The binder covers a patch made mostly of loops, rich in aspartate and glutamate, on a PITH domain-containing protein from Euplotes crassus. The sequence shown may be just one domain of that protein.

Target sequence: MFGTEMLQGMGGGMPQMPAAPAEESKDIVNINELIDTTKSECQNLDSETPLANAFTDTETSVLKSDCDEQLLFNLYFQSAVKIHHLVIRAPELAAAPLNLKTYINKCPMSFDDVEAIDPVEALEIQEGELQGDIILNFVKYQNVSNLTIFIEDNRDGGDVTQLCKLEIHGSPLLQSDMKNLKKVGCS

Starting design, a 69-residue minibinder: SQQEREEMLKEIYKALYPIYKEKYEAEYARRAEGLGGKLALRVHLAYNAQVRKDVRRDMRKIRAALAQQ

Modelled complex:
Amino acid sequence: MFGTEMLQGMGGGMPQMPAAPAEESKDIVNINELIDTTKSECQNLDSETPLANAFTDTETSVLKSDCDEQLLFNLYFQSAVKIHHLVIRAPELAAAPLNLKTYINKCPMSFDDVEAIDPVEALEIQEGELQGDIILNFVKYQNVSNLTIFIEDNRDGGDVTQLCKLEIHGSPLLQSDMKNLKKVGCS
Amino acid sequence: SQQEREEMLKEIYKALYPIYKEKYEAEYARRAEGLGGKLALRVHLAYNAQVRKDVRRDMRKIRAALAQQ
Repeated sequence: MFGTEMLQGMGGGMPQMPAAPAEESKDIVNINELIDTTKSECQNLDSETPLANAFTDTETSVLKSDCDEQLLFNLYFQSAVKIHHLVIRAPELAAAPLNLKTYINKCPMSFDDVEAIDPVEALEIQEGELQGDIILNFVKYQNVSNLTIFIEDNRDGGDVTQLCKLEIHGSPLLQSDMKNLKKVGCS
Repeated sequence: SQQEREEMLKEIYKALYPIYKEKYEAEYARRAEGLGGKLALRVHLAYNAQVRKDVRRDMRKIRAALAQQ
């Protein structure tokens, strides 16, 4: 018998044992607007392709890696979020990301840090996922204040990796933050 | 200035990268010879990884030296 934690309609176990209800899918939205663009960065990014290019509504603006094929995104959220999946697009398949690692609540990370710290997940992005969604293990992303995305290489093995879209899909951790997303248009 | 220092470090990185690529090129080309697509790609990725490790190791030393003036 579980006390107050059980009262959220979950049957037993530790808090936030999500059942299988579709409520999580109904609450999953693009949360890029929750990214703090003043704190967030991408290391090894070509200076002519700023980070903001990844967050436009179009896929015509590109990000390119600069000195080698790797890109390291340190994304800070304005408030804690849950993360369900990523959307990554590239202008051409050959230069598209291949191996990707995620880290949570470790920003700011350097390229040395990604070498020393075990990722939350290490994924090989399939071709179909560049046209769809990169599904993460949702259980591991329940309280994320910042997200590091490390793109290790690309599908061509070349020296320049390219993206034209990076979206984080999930939900605010608190319901009041969801209301703030929907009323964005002012302070 | 700090901005000039970071620009110099980037230029050094760009100069070192092809040197280390050349250092390992023959070895990794030999390893990839005769391999099919995915295996050849994995060898090429390992080559890139080795080059990056070497360049970044040197860049850490150079950055540390510049920070001391």

All structures and binding effects described here are computed, and none is measured.

## Round 1: positions 41 and 56

How do leucine 41 to alanine and arginine 56 to glutamate, both in the binder's second helix, affect the bound state? It is predicted to be destabilised, so we keep the starting design.

Leu41 only grazes the target, whereas Arg56 forms a salt bridge with target Asp68, hydrogen-bonds to Gln70 and rests against Phe111. The variant cannot be placed reliably. A negative charge facing Asp68 is a likely cause, but the two edits cannot be separated.

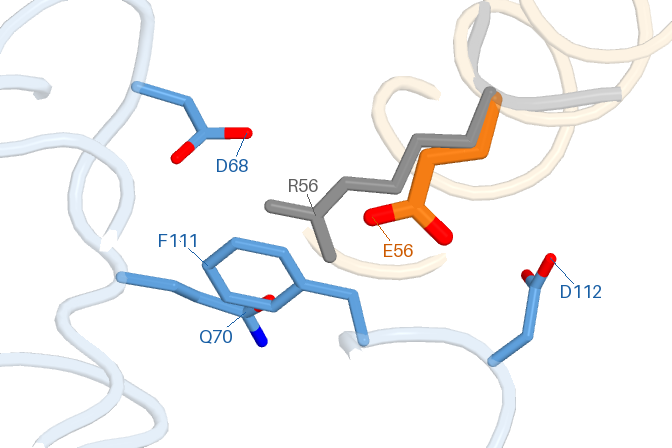
Arginine 56 to glutamate, overlaid on the earlier pose near Asp68, Gln70 and Phe111, with the old side chain gray, the new one orange and target residues blue. Each close-up shows one of several predicted models, with close polar atoms joined by dashes; only those that persist from model to model count as bonds in the text.

## Round 2: position 41

Would the binder bind better or worse after leucine 41 to phenylalanine? Better, the prediction says, and this becomes the best design so far.

Leucine hardly reaches target Leu98 and the loop of Arg155, Asp156 and Gly157, but phenylalanine packs against them. The larger ring probably fills spare room, outweighing a lost hydrogen bond between binder Tyr17 and target Glu69.

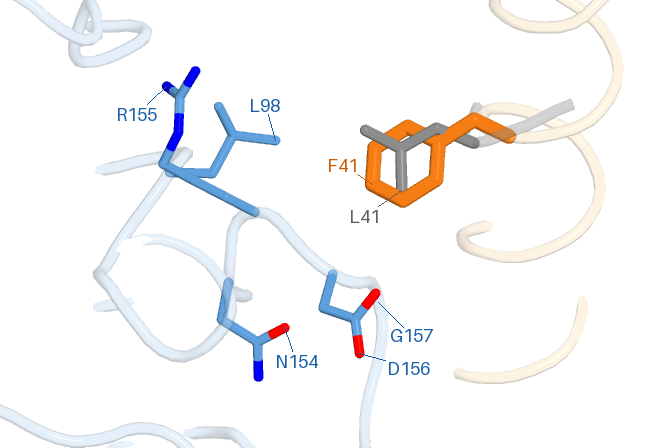
Leucine 41 to phenylalanine, beside target Leu98 and Asn154 to Gly157.

## Round 3: position 56

Would arginine 56 to tryptophan hurt the binder's grip? Yes, it is expected to weaken binding greatly.

Tryptophan could in principle lie against target Phe111, but it has no charge to replace the salt bridge to Asp68. No dependable pose emerges, and Arg56 stays.

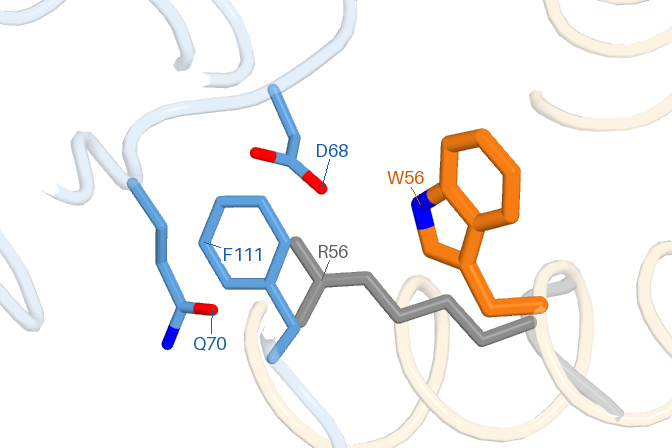
Arginine 56 to tryptophan, overlaid on the earlier pose near target Asp68, Gln70 and Phe111.

## Round 4: positions 21 and 52

After lysine 21 to proline in the first helix and arginine 52 to glutamate in the second, does the binder bind more or less avidly? Far less avidly, by prediction, and both edits are dropped.

Lys21 pairs with target Asp159, while Arg52 pairs with Glu69 and contacts Asp68 and Gln70. The edits remove both positive charges, and proline may also disrupt the helix. Either could explain why the variant's position is uncertain.

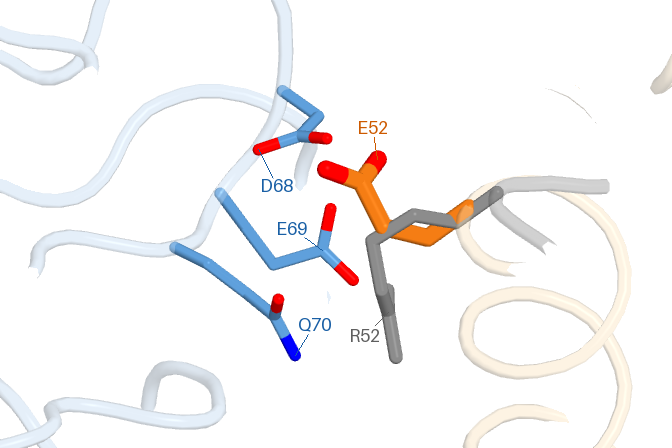
Arginine 52 to glutamate, overlaid on the earlier pose near target Asp68, Glu69 and Gln70.

## Round 5: position 21

What would you expect lysine 21 to glutamate to do to binding strength? Probably weaken it sharply, so the edit is set aside.

The salt bridge to target Asp159 gives way to a like charge, and no convincing complex is found. In this design, Asp159 seems to need its positive partner.

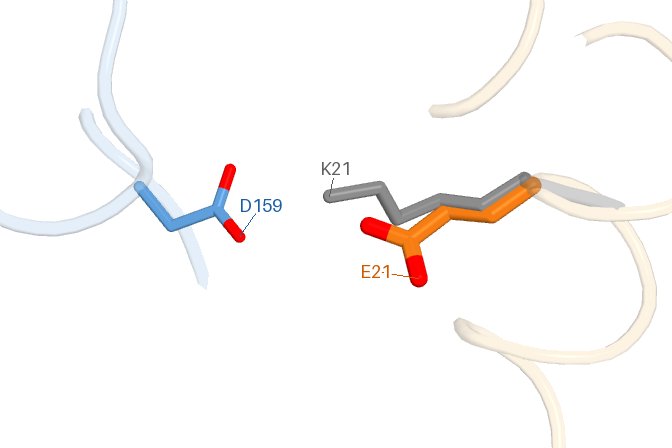
Lysine 21 to glutamate, overlaid on the earlier pose near target Asp159.

## Round 6: position 14

Does lysine 14 to tyrosine, in the first helix, leave binding better or worse than in the best design so far? Worse, as computed, and Lys14 stays.

The lysine pairs with target Asp66 and lies against Cys67. The variant has no trustworthy pose, perhaps because a neutral ring cannot replace that charge pairing.

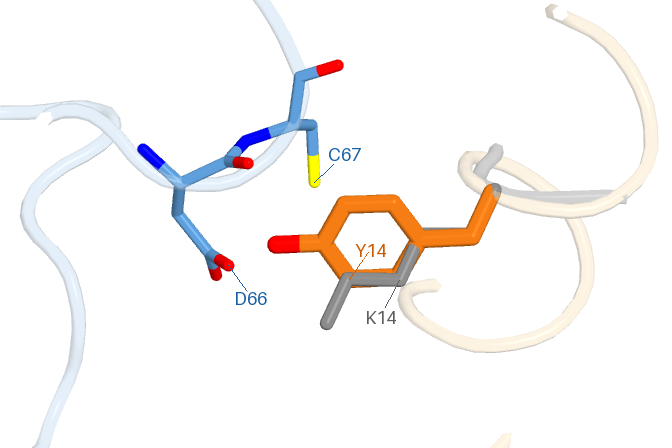
Lysine 14 to tyrosine, overlaid on the earlier pose near target Asp66 and Cys67.

## Round 7: positions 21 and 48

What do lysine 21 to glutamate and asparagine 48 to arginine, in the second helix, do to the bound state? It is predicted to be greatly stabilised, and we carry both edits forward.

Asn48 hydrogen-bonds to the backbone of target Gly157. The longer Arg48 instead forms a salt bridge with Glu69 and packs against both it and Asp159. Glu21 makes no lasting contact, and binder Phe41 loses its packing with target Arg155.

Since Glu21 alone fares badly in round 5, the recovery points to Arg48, which plausibly restores positive charge near Asp159. Whether Glu21 adds anything is untested.

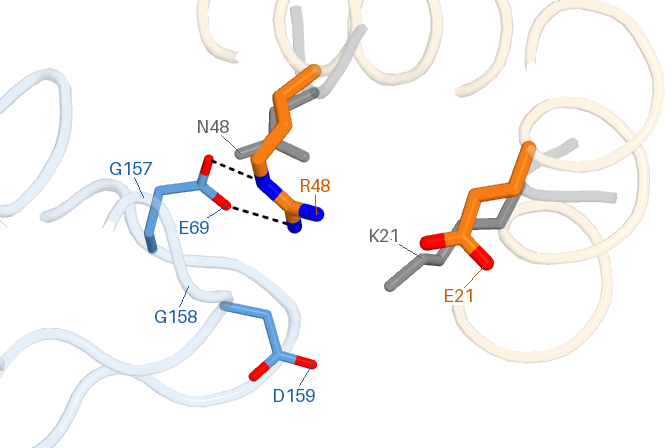
Asparagine 48 to arginine and lysine 21 to glutamate, with target Glu69 and Gly157 to Asp159.

## Round 8: position 52

Would the binder bind better or worse after arginine 52 to glutamate on its own? Much worse, according to the prediction, so Arg52 remains.

The arginine pairs with target Glu69 and hydrogen-bonds to Gln70. Glutamate presumably turns attraction into repulsion, and the variant cannot be placed with confidence, even without the proline of round 4.

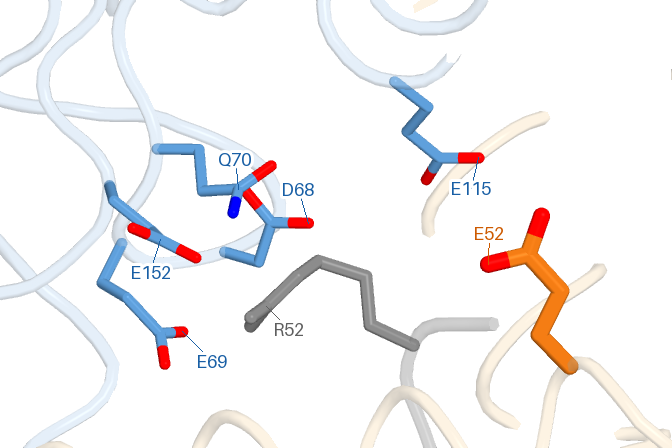
Arginine 52 to glutamate, overlaid on the earlier pose near target Asp68, Glu69 and Gln70.

## Round 9: position 56

Would arginine 56 to alanine loosen the binder's hold? Yes, the modelled hold is far weaker, and we discard the edit.

Alanine is too short to take over the contacts with target Asp68, Gln70 and Phe111, and no reliable pose appears. As it adds neither bulk nor repulsion, the arginine's own interactions seem to matter.

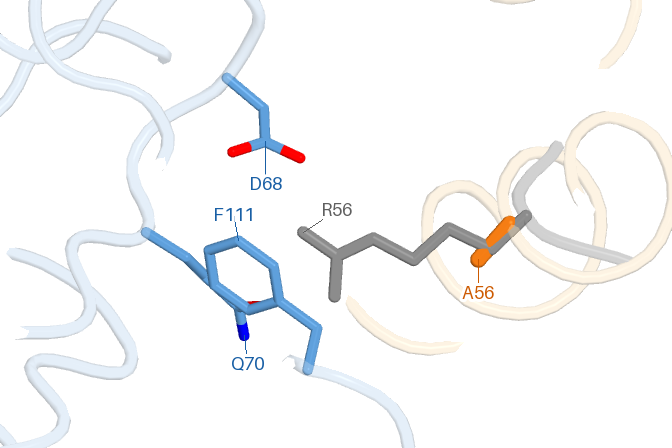
Arginine 56 to alanine, overlaid on the earlier pose near target Asp68, Gln70 and Phe111.

## Round 10: position 17

After tyrosine 17 to lysine, in the first helix, does the binder bind more or less avidly? More avidly, the prediction suggests, making this the best design so far.

Tyr17 simply packs against target Asp68. Lys17 hydrogen-bonds to the backbone of Cys67 and forms a salt bridge with Asp159, linking two target loops. Binder Arg48 also trades its packing on Asp159 for a salt bridge. These pairings apparently outweigh the like charge of binder Glu21, now close to Asp159.

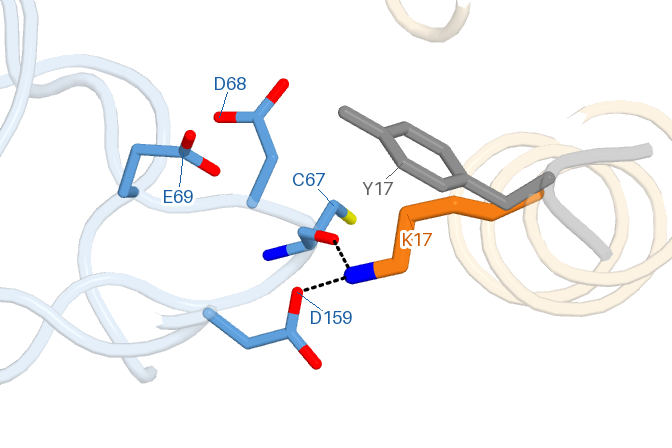
Tyrosine 17 to lysine, with target Cys67, Asp68, Glu69 and Asp159.

## Round 11: position 17

What would you expect from lysine 17 to glutamate? Probably much weaker binding, so we retain Lys17.

Glutamate can neither donate a hydrogen bond to the target's Cys67 backbone nor pair with Asp159. The pose becomes uncertain, consistent with a site that prefers positive charge, accepts a neutral ring and repels an acid.

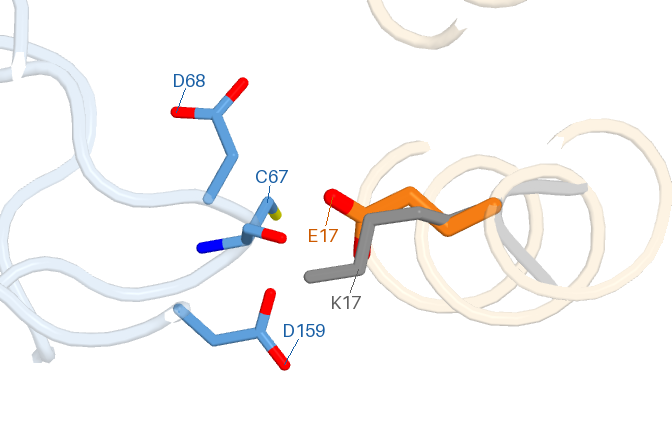
Lysine 17 to glutamate, overlaid on the earlier pose near target Cys67, Asp68 and Asp159.

## Round 12: position 56

Does arginine 56 to aspartate leave binding better or worse than in the best design so far? Far worse, as modelled, and the edit goes no further.

A short acid replaces the partner of target Asp68 and is unlikely to reach Gln70 or Phe111. Lost contacts and repulsion probably combine, and no credible pose results.

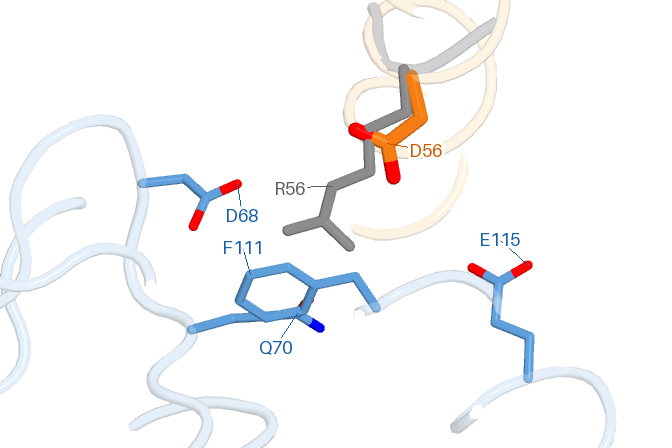
Arginine 56 to aspartate, overlaid on the earlier pose near target Asp68, Gln70, Phe111 and Glu115.

## Round 13: position 10

How does lysine 10 to tyrosine, in the first helix, affect the bound state? It is predicted to be strongly destabilised, so Lys10 is kept.

Like binder Lys14, Lys10 pairs with target Asp66 and touches Cys67. This variant also lacks a reliable pose, suggesting that one lysine cannot cover for the other.

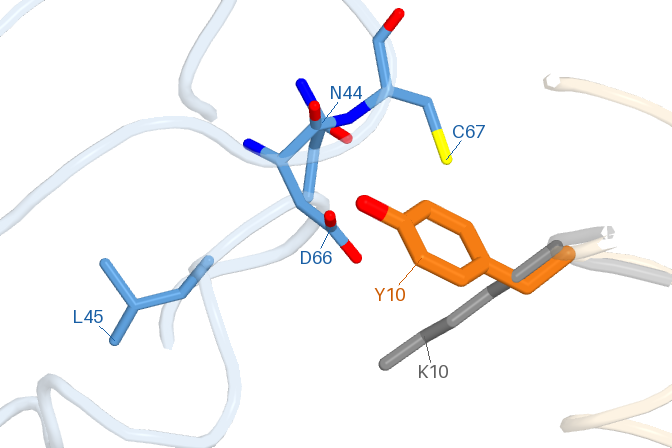
Lysine 10 to tyrosine, overlaid on the earlier pose near target Asn44, Leu45, Asp66 and Cys67.

## Round 14: positions 13 and 41

Would binding be better or worse after tyrosine 13 to tryptophan, in the first helix, and phenylalanine 41 to leucine? Far worse, by computation, and neither edit is kept.

Trp13 still packs against target Cys67 and Asp68 but loses tyrosine's hydrogen bond to Asp68, while Leu41 again only brushes the target. Binder Lys14 lets go of Asp66 and Cys67, and Lys17 of the Cys67 backbone, although Arg52 gains a salt bridge to Asp68. Round 2 suggests that leucine costs something, but tryptophan's share is unknown.

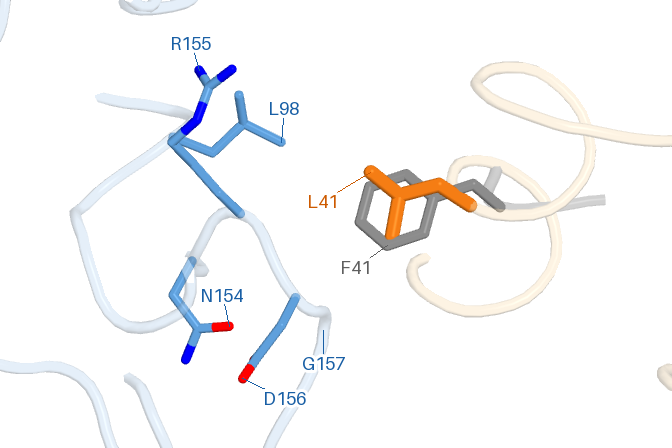
Phenylalanine 41 to leucine, beside target Leu98 and Asn154 to Gly157.

## Round 15: position 56

Would arginine 56 to leucine hurt the binder's grip? Yes, predicted binding falls steeply, and Arg56 stays.

The binder adopts a different pose, in which Leu56 has no steady contact with the target. Hydrophobicity apparently cannot replace arginine's combined hold on target Asp68, Gln70 and Phe111.

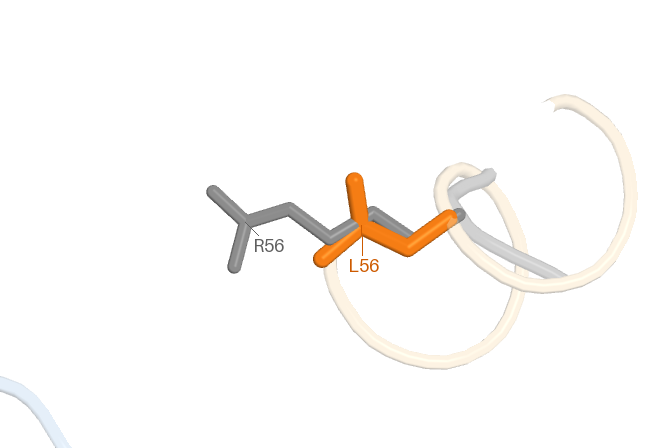
Arginine 56 to leucine, with the old binder laid onto the new pose and no target residue close enough to draw.

## What the target wants

The best design overall comes from round 10 and carries Lys17, Glu21, Phe41 and Arg48. It is predicted to bind far better than the starting design, with a confidently modelled interface.

Final sequence: SQQEREEMLKEIYKALKPIYEEKYEAEYARRAEGLGGKLAFRVHLAYRAQVRKDVRRDMRKIRAALAQQ

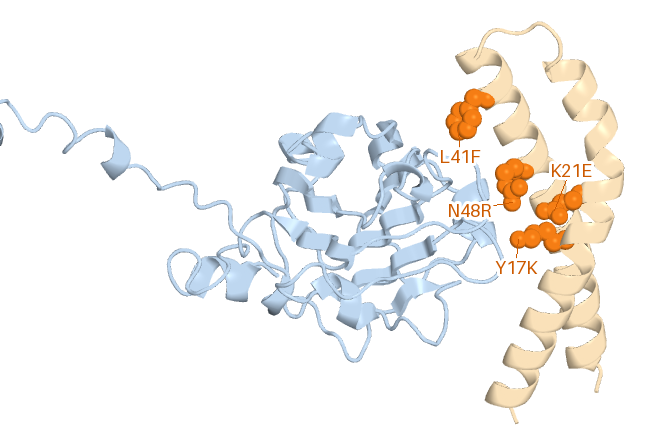
The whole final complex, with the target pale blue, the binder pale orange and side chains that differ from the start as orange spheres.

The predictions favor long, positive side chains facing the target's acidic loops. In the binder's first helix, that means Lys10 and Lys14 for Asp66, and Lys17 for Asp159 and the Cys67 backbone. In the second, it means Arg48 for Glu69 and Asp159, Arg52 for Glu69, and Arg56 for Asp68, Gln70 and Phe111.

They also favor phenylalanine over leucine at binder position 41, against target Leu98, Asp156 and Gly157. Binder Tyr13 supplies packing and a hydrogen bond at Asp68, though it is never changed alone. His44, Leu45 and Arg60 contact target Gly157, Asp153 and Asp112 respectively, but go untested.

The predictions argue against acids at binder positions 17, 52 and 56, tyrosine at 10 or 14, and every replacement tried for Arg56. Glu21 appears tolerable only with Arg48 present, so each charge is best judged together with its neighbours.